User: What chemical problem does this site on a cyanobacterial multi-sensor hybrid histidine kinase pose? The sequences come first.

Target: MIQQISSQQPLRALVVDDDLDSVILMTTVLEIHGIDVTATMSAAQALQAISSLPHILIADLAMPFVDGFDLIRQVRNLPPNQGGEVPAIAVSAWVAVETQERAMNCGFQKFLAKPYPPSDLIDLVSQVTGWKVSEPEFAA

Starting binder, an 86-residue minibinder: NEKEEAIEKIEKIMKKIEFLLKRLRRKYKRLKKELEEVAEDEEEDEEDIERRRMRIKRKLPHVWIMMEYLEQVLKLLEKALRKLKQ

Predicted complex (target, then binder):
């Protein structure tokens, strides 16, 4: 049995959105708060990246070919030690109640409507992971 | 030292924001122009025109909000950078 001394490791997020500007924005918001981001632009790339065991998955629902619903279903079919239980936030401009309910039924824990205030993203990340997300490094 | 590291980190983030802002400003101008051209194009039937119009109208607020947020963050970073360089 090996006990590691806890060190402050950054939260690691996997971000998935086929829109480059959306990916850059979300990456910037998360990085300002000290979060390490792996940014991907397709469900296929995200499925490959999940093996690094990120602490949270943040996925857009409206992606071509394999959409966010398909993605989370495939993730939830993985064993826990391969990322199958990763906490996940769905992101979408589709805000109908049915869309949100479907996202939860497919395995997301929370839903974030676009456009979002950046503070809402950070609040949800904290809620879903249980981690205390740091204030921006330049805030004083 | 820690002060120089903070400056470099802030400058890196500012460069990413400036890059994205440039892209978003171009995108916003393009979408506004496309919306004007939809209103003036009479070669398509009304249903296709309205579908295209609605697609563009959905995108504009998202782009604008991203721009507004990034402009505000950039101002805060500029202020922080000036404070560190004093």
């Amino acid at each position: 049995m090996i006990q590691q001394i806890s060190s402050q490791q950054p939260l690691r997020a996997l971000v998935v959105d086929d829109d480059l500007d959306s990916v850059i924005l979300m990456t910037t918001v998360l990085e300002i708060h000290g979060i390490d981001v792996t940014a991907t632009m397709s469900a296929a790339q995200a499925l490959q990246a999940i093996s690094s065991l990120p602490h949270i998955l943040i996925a857009d629902l409206a992606m071509p070919f394999v959409d966010g619903f398909d993605l989370i279903r495939q993730v939830r079919n993985l064993p826990p030690n391969q990322g199958g239980e990763v906490p996940a936030i769905a992101v979408s401009a589709w805000v109908a109640v049915e869309t949100q309910e479907r996202a939860m039924n497919c395995g997301f824990q929370k839903f974030l409507a676009k456009p979002y205030p950046p503070s809402d993203l950070i609040d949800l990340v904290s809620q879903v992971t249980g981690w205390k997300v740091s204030e921006p490094e330049f805030a004083a | 030292n820690e002060k120089e590291e903070a400056i470099e980190k802030i400058e890196k983030i500012m460069k990413k924001i400036e890059f994205l802002l440039k892209r978003l400003r171009r995108k916003y101008k393009r979408l506004k122009k496309e919306l004007e051209e939809v209103a003036e194009d009479e070669e398509e039937d009304e249903e296709d025109i309205e579908r295209r119009r609605m697609r563009i109208k959905r995108k504009l607020p998202h782009v604008w909000i991203m721009m507004e947020y990034l402009e505000q963050v950039l101002k805060l970073l500029e202020k922080a950078l000036r404070k560190l360089k004093q």

Advisor: The binder's two helices must cover a greasy surface bordered by acids. The target's I24, L25, V29 and I32 lie between D21 and E31, with P115, P118 and F138 extending the nonpolar ground. Every structure and binding outcome here is computed, not measured.

User: Where do K to P at binder position 9 and R to K at 23 land relative to the start?

Advisor: Below it, in the prediction. The binder's K9 has no steady contact, while its R23 forms a salt bridge with the target's D21. The variant has no reliable pose. Proline may disrupt the first helix, or lysine may pair less well with the acid.

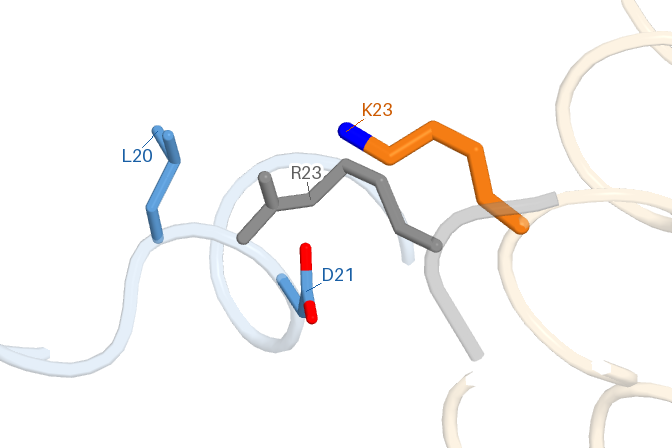
R to K at position 23 beside the target's L20 and D21, with the old side chain gray, the new one orange and target residues blue. The close-ups each come from a single predicted structure, whose polar contacts are dashed; the discussion ignores those that don't recur across predictions.

User: How does predicted affinity change with K to R at position 59?

Advisor: It holds steady, so the starting design stays. Neither side chain at this second-helix position keeps hold of the target.

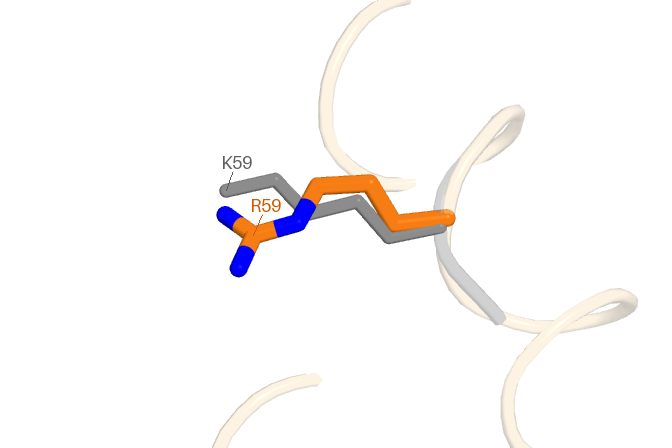
K to R at position 59, with the old binder laid onto the new pose and no target residue close enough to draw.

User: Would L to W at position 20 bind better or worse?

Advisor: Worse, by prediction. The binder's L20, on the first helix, nestles against the target's D21, I24 and L25. Tryptophan yields no dependable pose, perhaps because its rings are too bulky there.

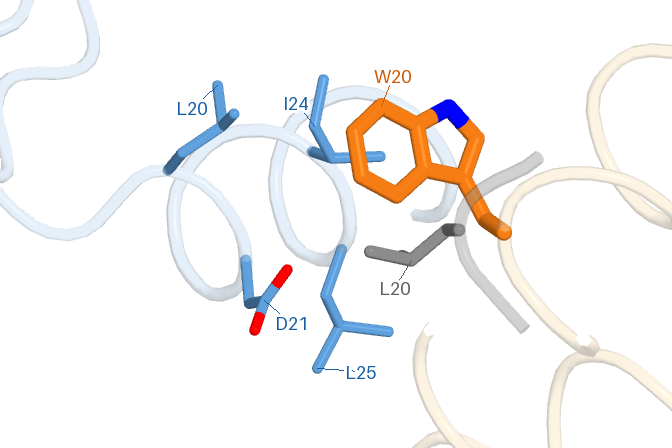
L to W at position 20 among the target's L20, D21, I24 and L25.

User: With I to F at position 13 and K to R at 27, does the binder retain less affinity?

Advisor: No, it is predicted to hold more, and both substitutions carry forward. On the first helix, I13 touches the target's I32, whereas F13 also reaches E31. K27 pairs with the target's D21, whereas R27 bridges D19 as well. The binder's Y69 also trades the target's L25 and V29 for Y116. A broader ring and a guanidinium spanning neighboring acids could each help, but neither is tested alone.

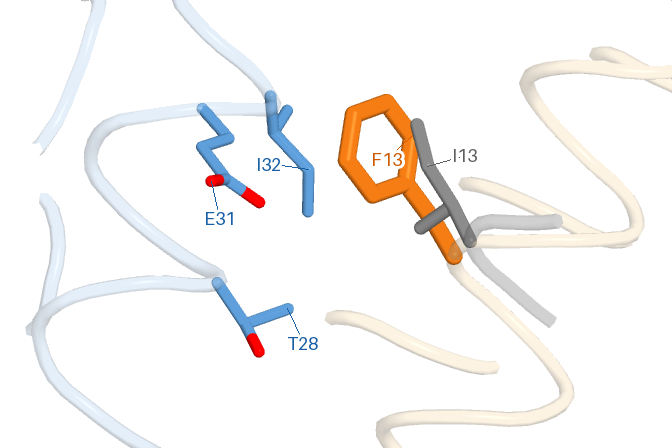
I to F at position 13 near the target's T28, E31 and I32.

User: Can I order E to R at position 5, I to V at 10 and M to R at 54 without losing binding?

Advisor: Binding is predicted to improve, making this the best design so far. Positions 5 and 54 have no lasting contact before or after. V10, like I10, rests on the target's F138, which the binder's F13 now also meets. The smaller valine may make room, or the added positive charge may suit the acidic target.

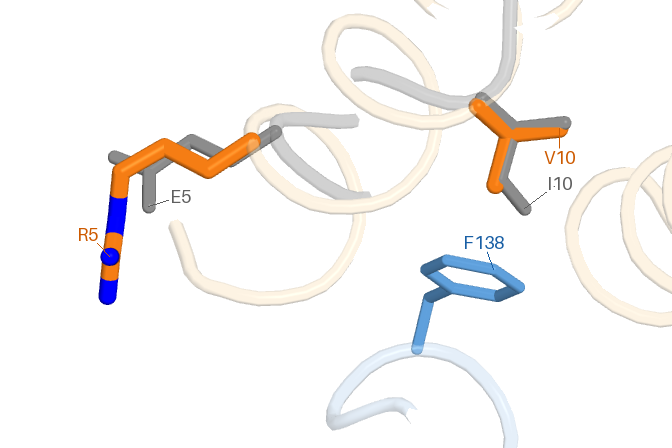
I to V at position 10 and E to R at 5, with the target's F138.

User: Where do R to F at position 27 and Y to A at 69 land against the best design so far?

Advisor: Far below it, as modelled. Phenylalanine cannot form R27's salt bridges to the target's D19 and D21. Alanine lacks the ring that Y69, on the second helix, lays against the target's Y116, P117 and P118. No trustworthy pose emerges, and either loss could be responsible.

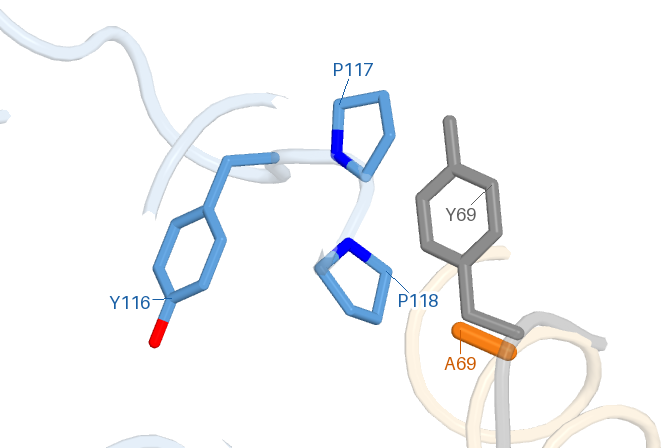
Y to A at position 69 by the target's Y116, P117 and P118, with the variant laid onto the earlier pose.

User: Describe the effect of R to K at position 23 with L to M at 84.

Advisor: Predicted affinity falls sharply, with no convincing pose. The binder's R23 lies against the target's L20 and pairs with D21, while its L84 only grazes F138. Both variants containing K23 do worse, which casts suspicion on lysine, though each carries another substitution.

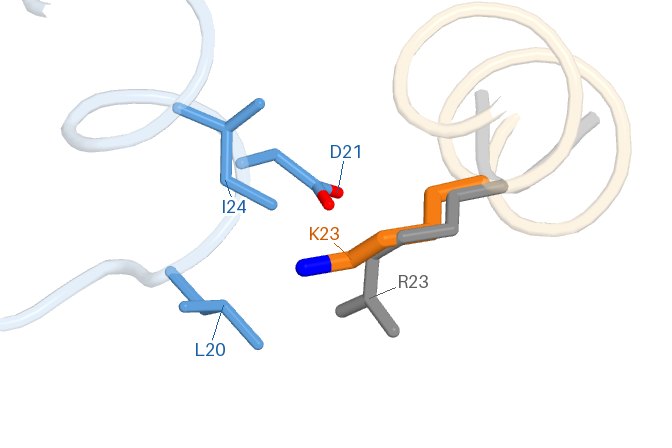
R to K at position 23 near the target's L20, D21 and I24, with the variant laid onto the earlier pose.

User: Is L to Y at position 20 better or worse than the best design so far?

Advisor: Far worse, in the prediction. The pose shifts, and tyrosine leaves leucine's place by the target's D21, I24 and L25 to touch T28 and hydrogen-bond to E31. The binder's I17 loses the target's T28, and its F19 loses I24. Together with the tryptophan result, this suggests that large aromatics fit poorly here.

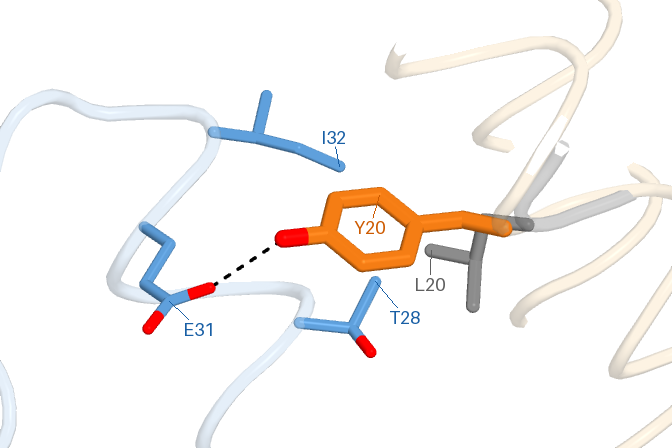
L to Y at position 20 with the target's T28, E31 and I32, the old binder laid onto the new pose.

User: Is less affinity retained with I to E at position 17, R to E at 23 and L to R at 70?

Advisor: Yes, far less is predicted, and the pose is uncertain. The binder's I17 and L70 cover the target's T28 and L25, so replacing them probably buries charge. E23 would also face the target's D21 with like charge. The blame cannot be divided.

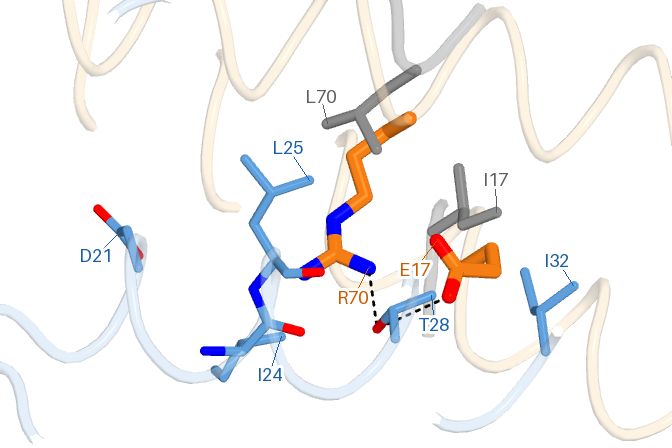
L to R at position 70 and I to E at 17, with the target's D21, I24, L25, T28 and I32.

User: Could I order H to E at position 62 and I to T at 65 without worrying about binding?

Advisor: Binding is expected to improve, and both are kept. These second-helix positions touch the target's P115 before and after, while the binder's R23 loses some packing against D21. The contacts do not explain the gain.

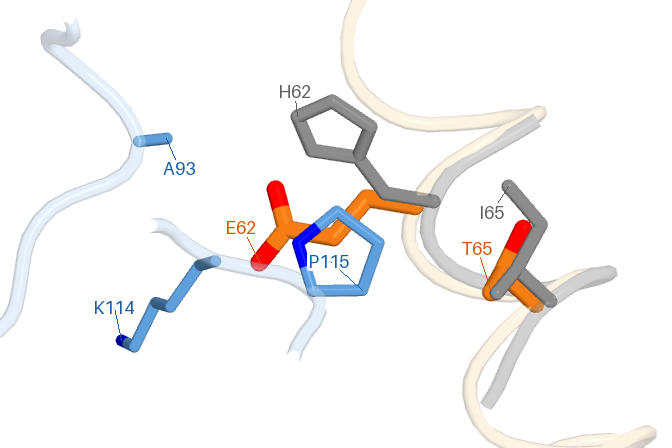
H to E at position 62 and I to T at 65, near the target's A93, K114 and P115.

User: Where does L to N at position 24 land?

Advisor: Far below the best design so far, by prediction. The binder's L24, on the first helix, leans on the target's D21. Asparagine hydrogen-bonds to that acid instead, but the pose moves, parting the binder's L20 from the target's L25 and its R27 from D19. The new bond apparently cannot make up for the disturbed fit.

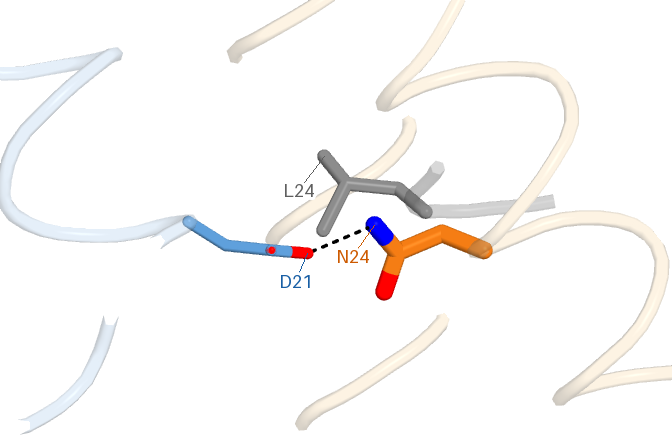
L to N at position 24 beside the target's D21.

User: What happens to affinity with R to H at position 23 and L to F at 24?

Advisor: It falls steeply in the prediction. H23 only brushes the target's D21, losing arginine's salt bridge. F24 adds the target's I24 to leucine's contact with D21, but the binder shifts, pulling its F13 off the target's E31 and I32. Lost charge, added bulk or both may be the cause.

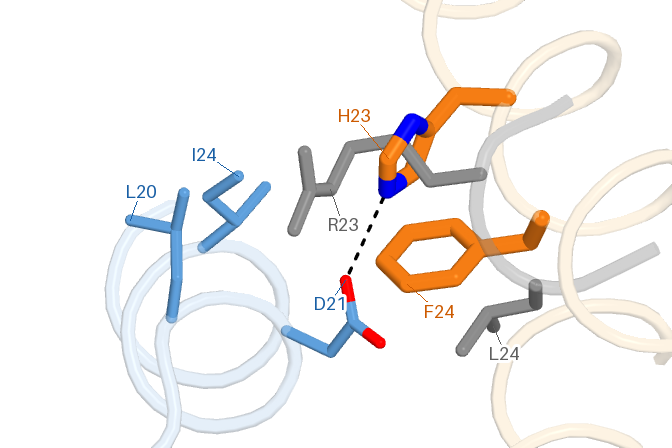
R to H at position 23 and L to F at 24, with the target's L20, D21 and I24.

User: Would K to H at position 16, E to L at 62 and A to V at 80 bind better or worse?

Advisor: Much worse, as computed, with no credible pose. Histidine, mostly neutral, probably cannot replace K16's salt bridge to the target's E31. E62 touches the target's P115, and A80 sits against F138, where valine might crowd. No single cause is isolated.

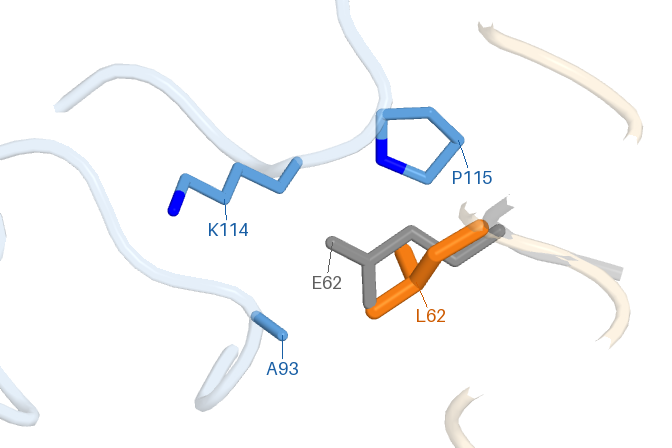
E to L at position 62 near the target's A93, K114 and P115.

User: Does L to A at position 70 retain less affinity?

Advisor: No, predicted affinity is higher, and this becomes the best design so far. Leucine presses on the target's L25, which alanine merely skims. The binder's L77 gains the target's I32 and its R23 regains packing on D21, although E62 leaves P115. A smaller nonpolar side chain may let the helices settle more favorably.

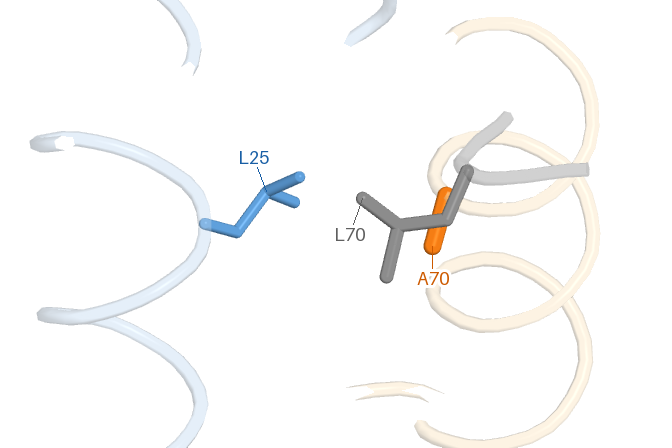
L to A at position 70 beside the target's L25.

User: Can I order R to I at position 55 without losing binding?

Advisor: Predicted binding holds steady, and the substitution is not adopted. Neither side chain at this second-helix position makes a consistent target contact.

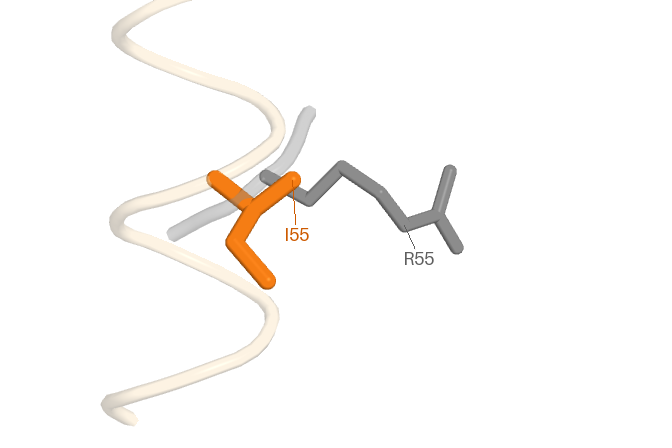
R to I at position 55, with no target residue close enough to draw.

User: Where does K to R at position 59 land on the current design?

Advisor: On par in the prediction, so lysine stays. Again, neither residue engages the target steadily.

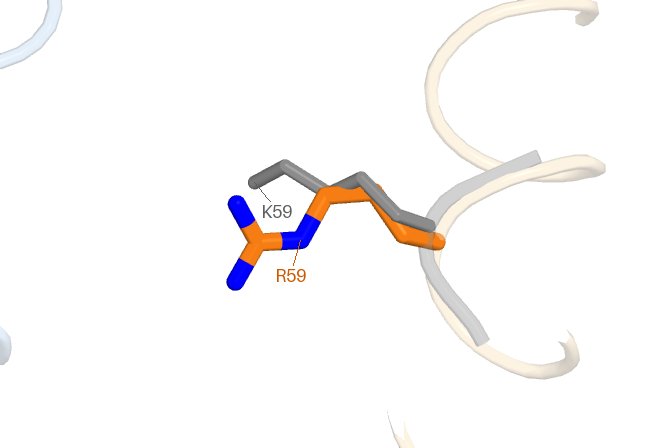
K to R at position 59, with no target residue near enough to show.

User: Which design is best overall?

Advisor: The variant that introduces A70, which also carries R5, V10, F13, R27, R54, E62 and T65. It is predicted to bind far better than the start, with a confidently modelled interface.

Final sequence: NEKERAIEKVEKFMKKIEFLLKRLRRRYKRLKKELEEVAEDEEEDEEDIERRRRRIKRKLPEVWTMMEYAEQVLKLLEKALRKLKQ

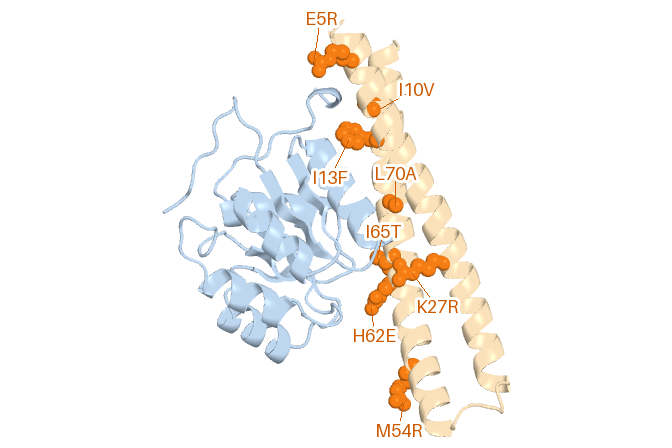
The whole final complex, with the target pale blue, the binder pale orange and side chains that differ from the start as orange spheres.

User: What does this target want from a binder?

Advisor: The predictions favor positive charge facing its acids: binder R23 and R27 at D21, R27 also at D19, K16 at E31 and K9 at E137. Between them, they favor leucines at binder positions 20 and 24, with I17 against the target's T28. The binder's V10, F13, L77 and A80 give the target's F138 nonpolar cover, its Y69 lays a ring along P115 to P118, and small alanine suits position 70. Binder positions 55 and 59 tolerate the substitutions tried.

The clearest things to avoid are large aromatics at binder position 20 and asparagine at 24. Combined substitutions also argue, less directly, against replacing R23, stripping R27 or Y69, putting proline in the first helix, or placing charges at 17 and 70.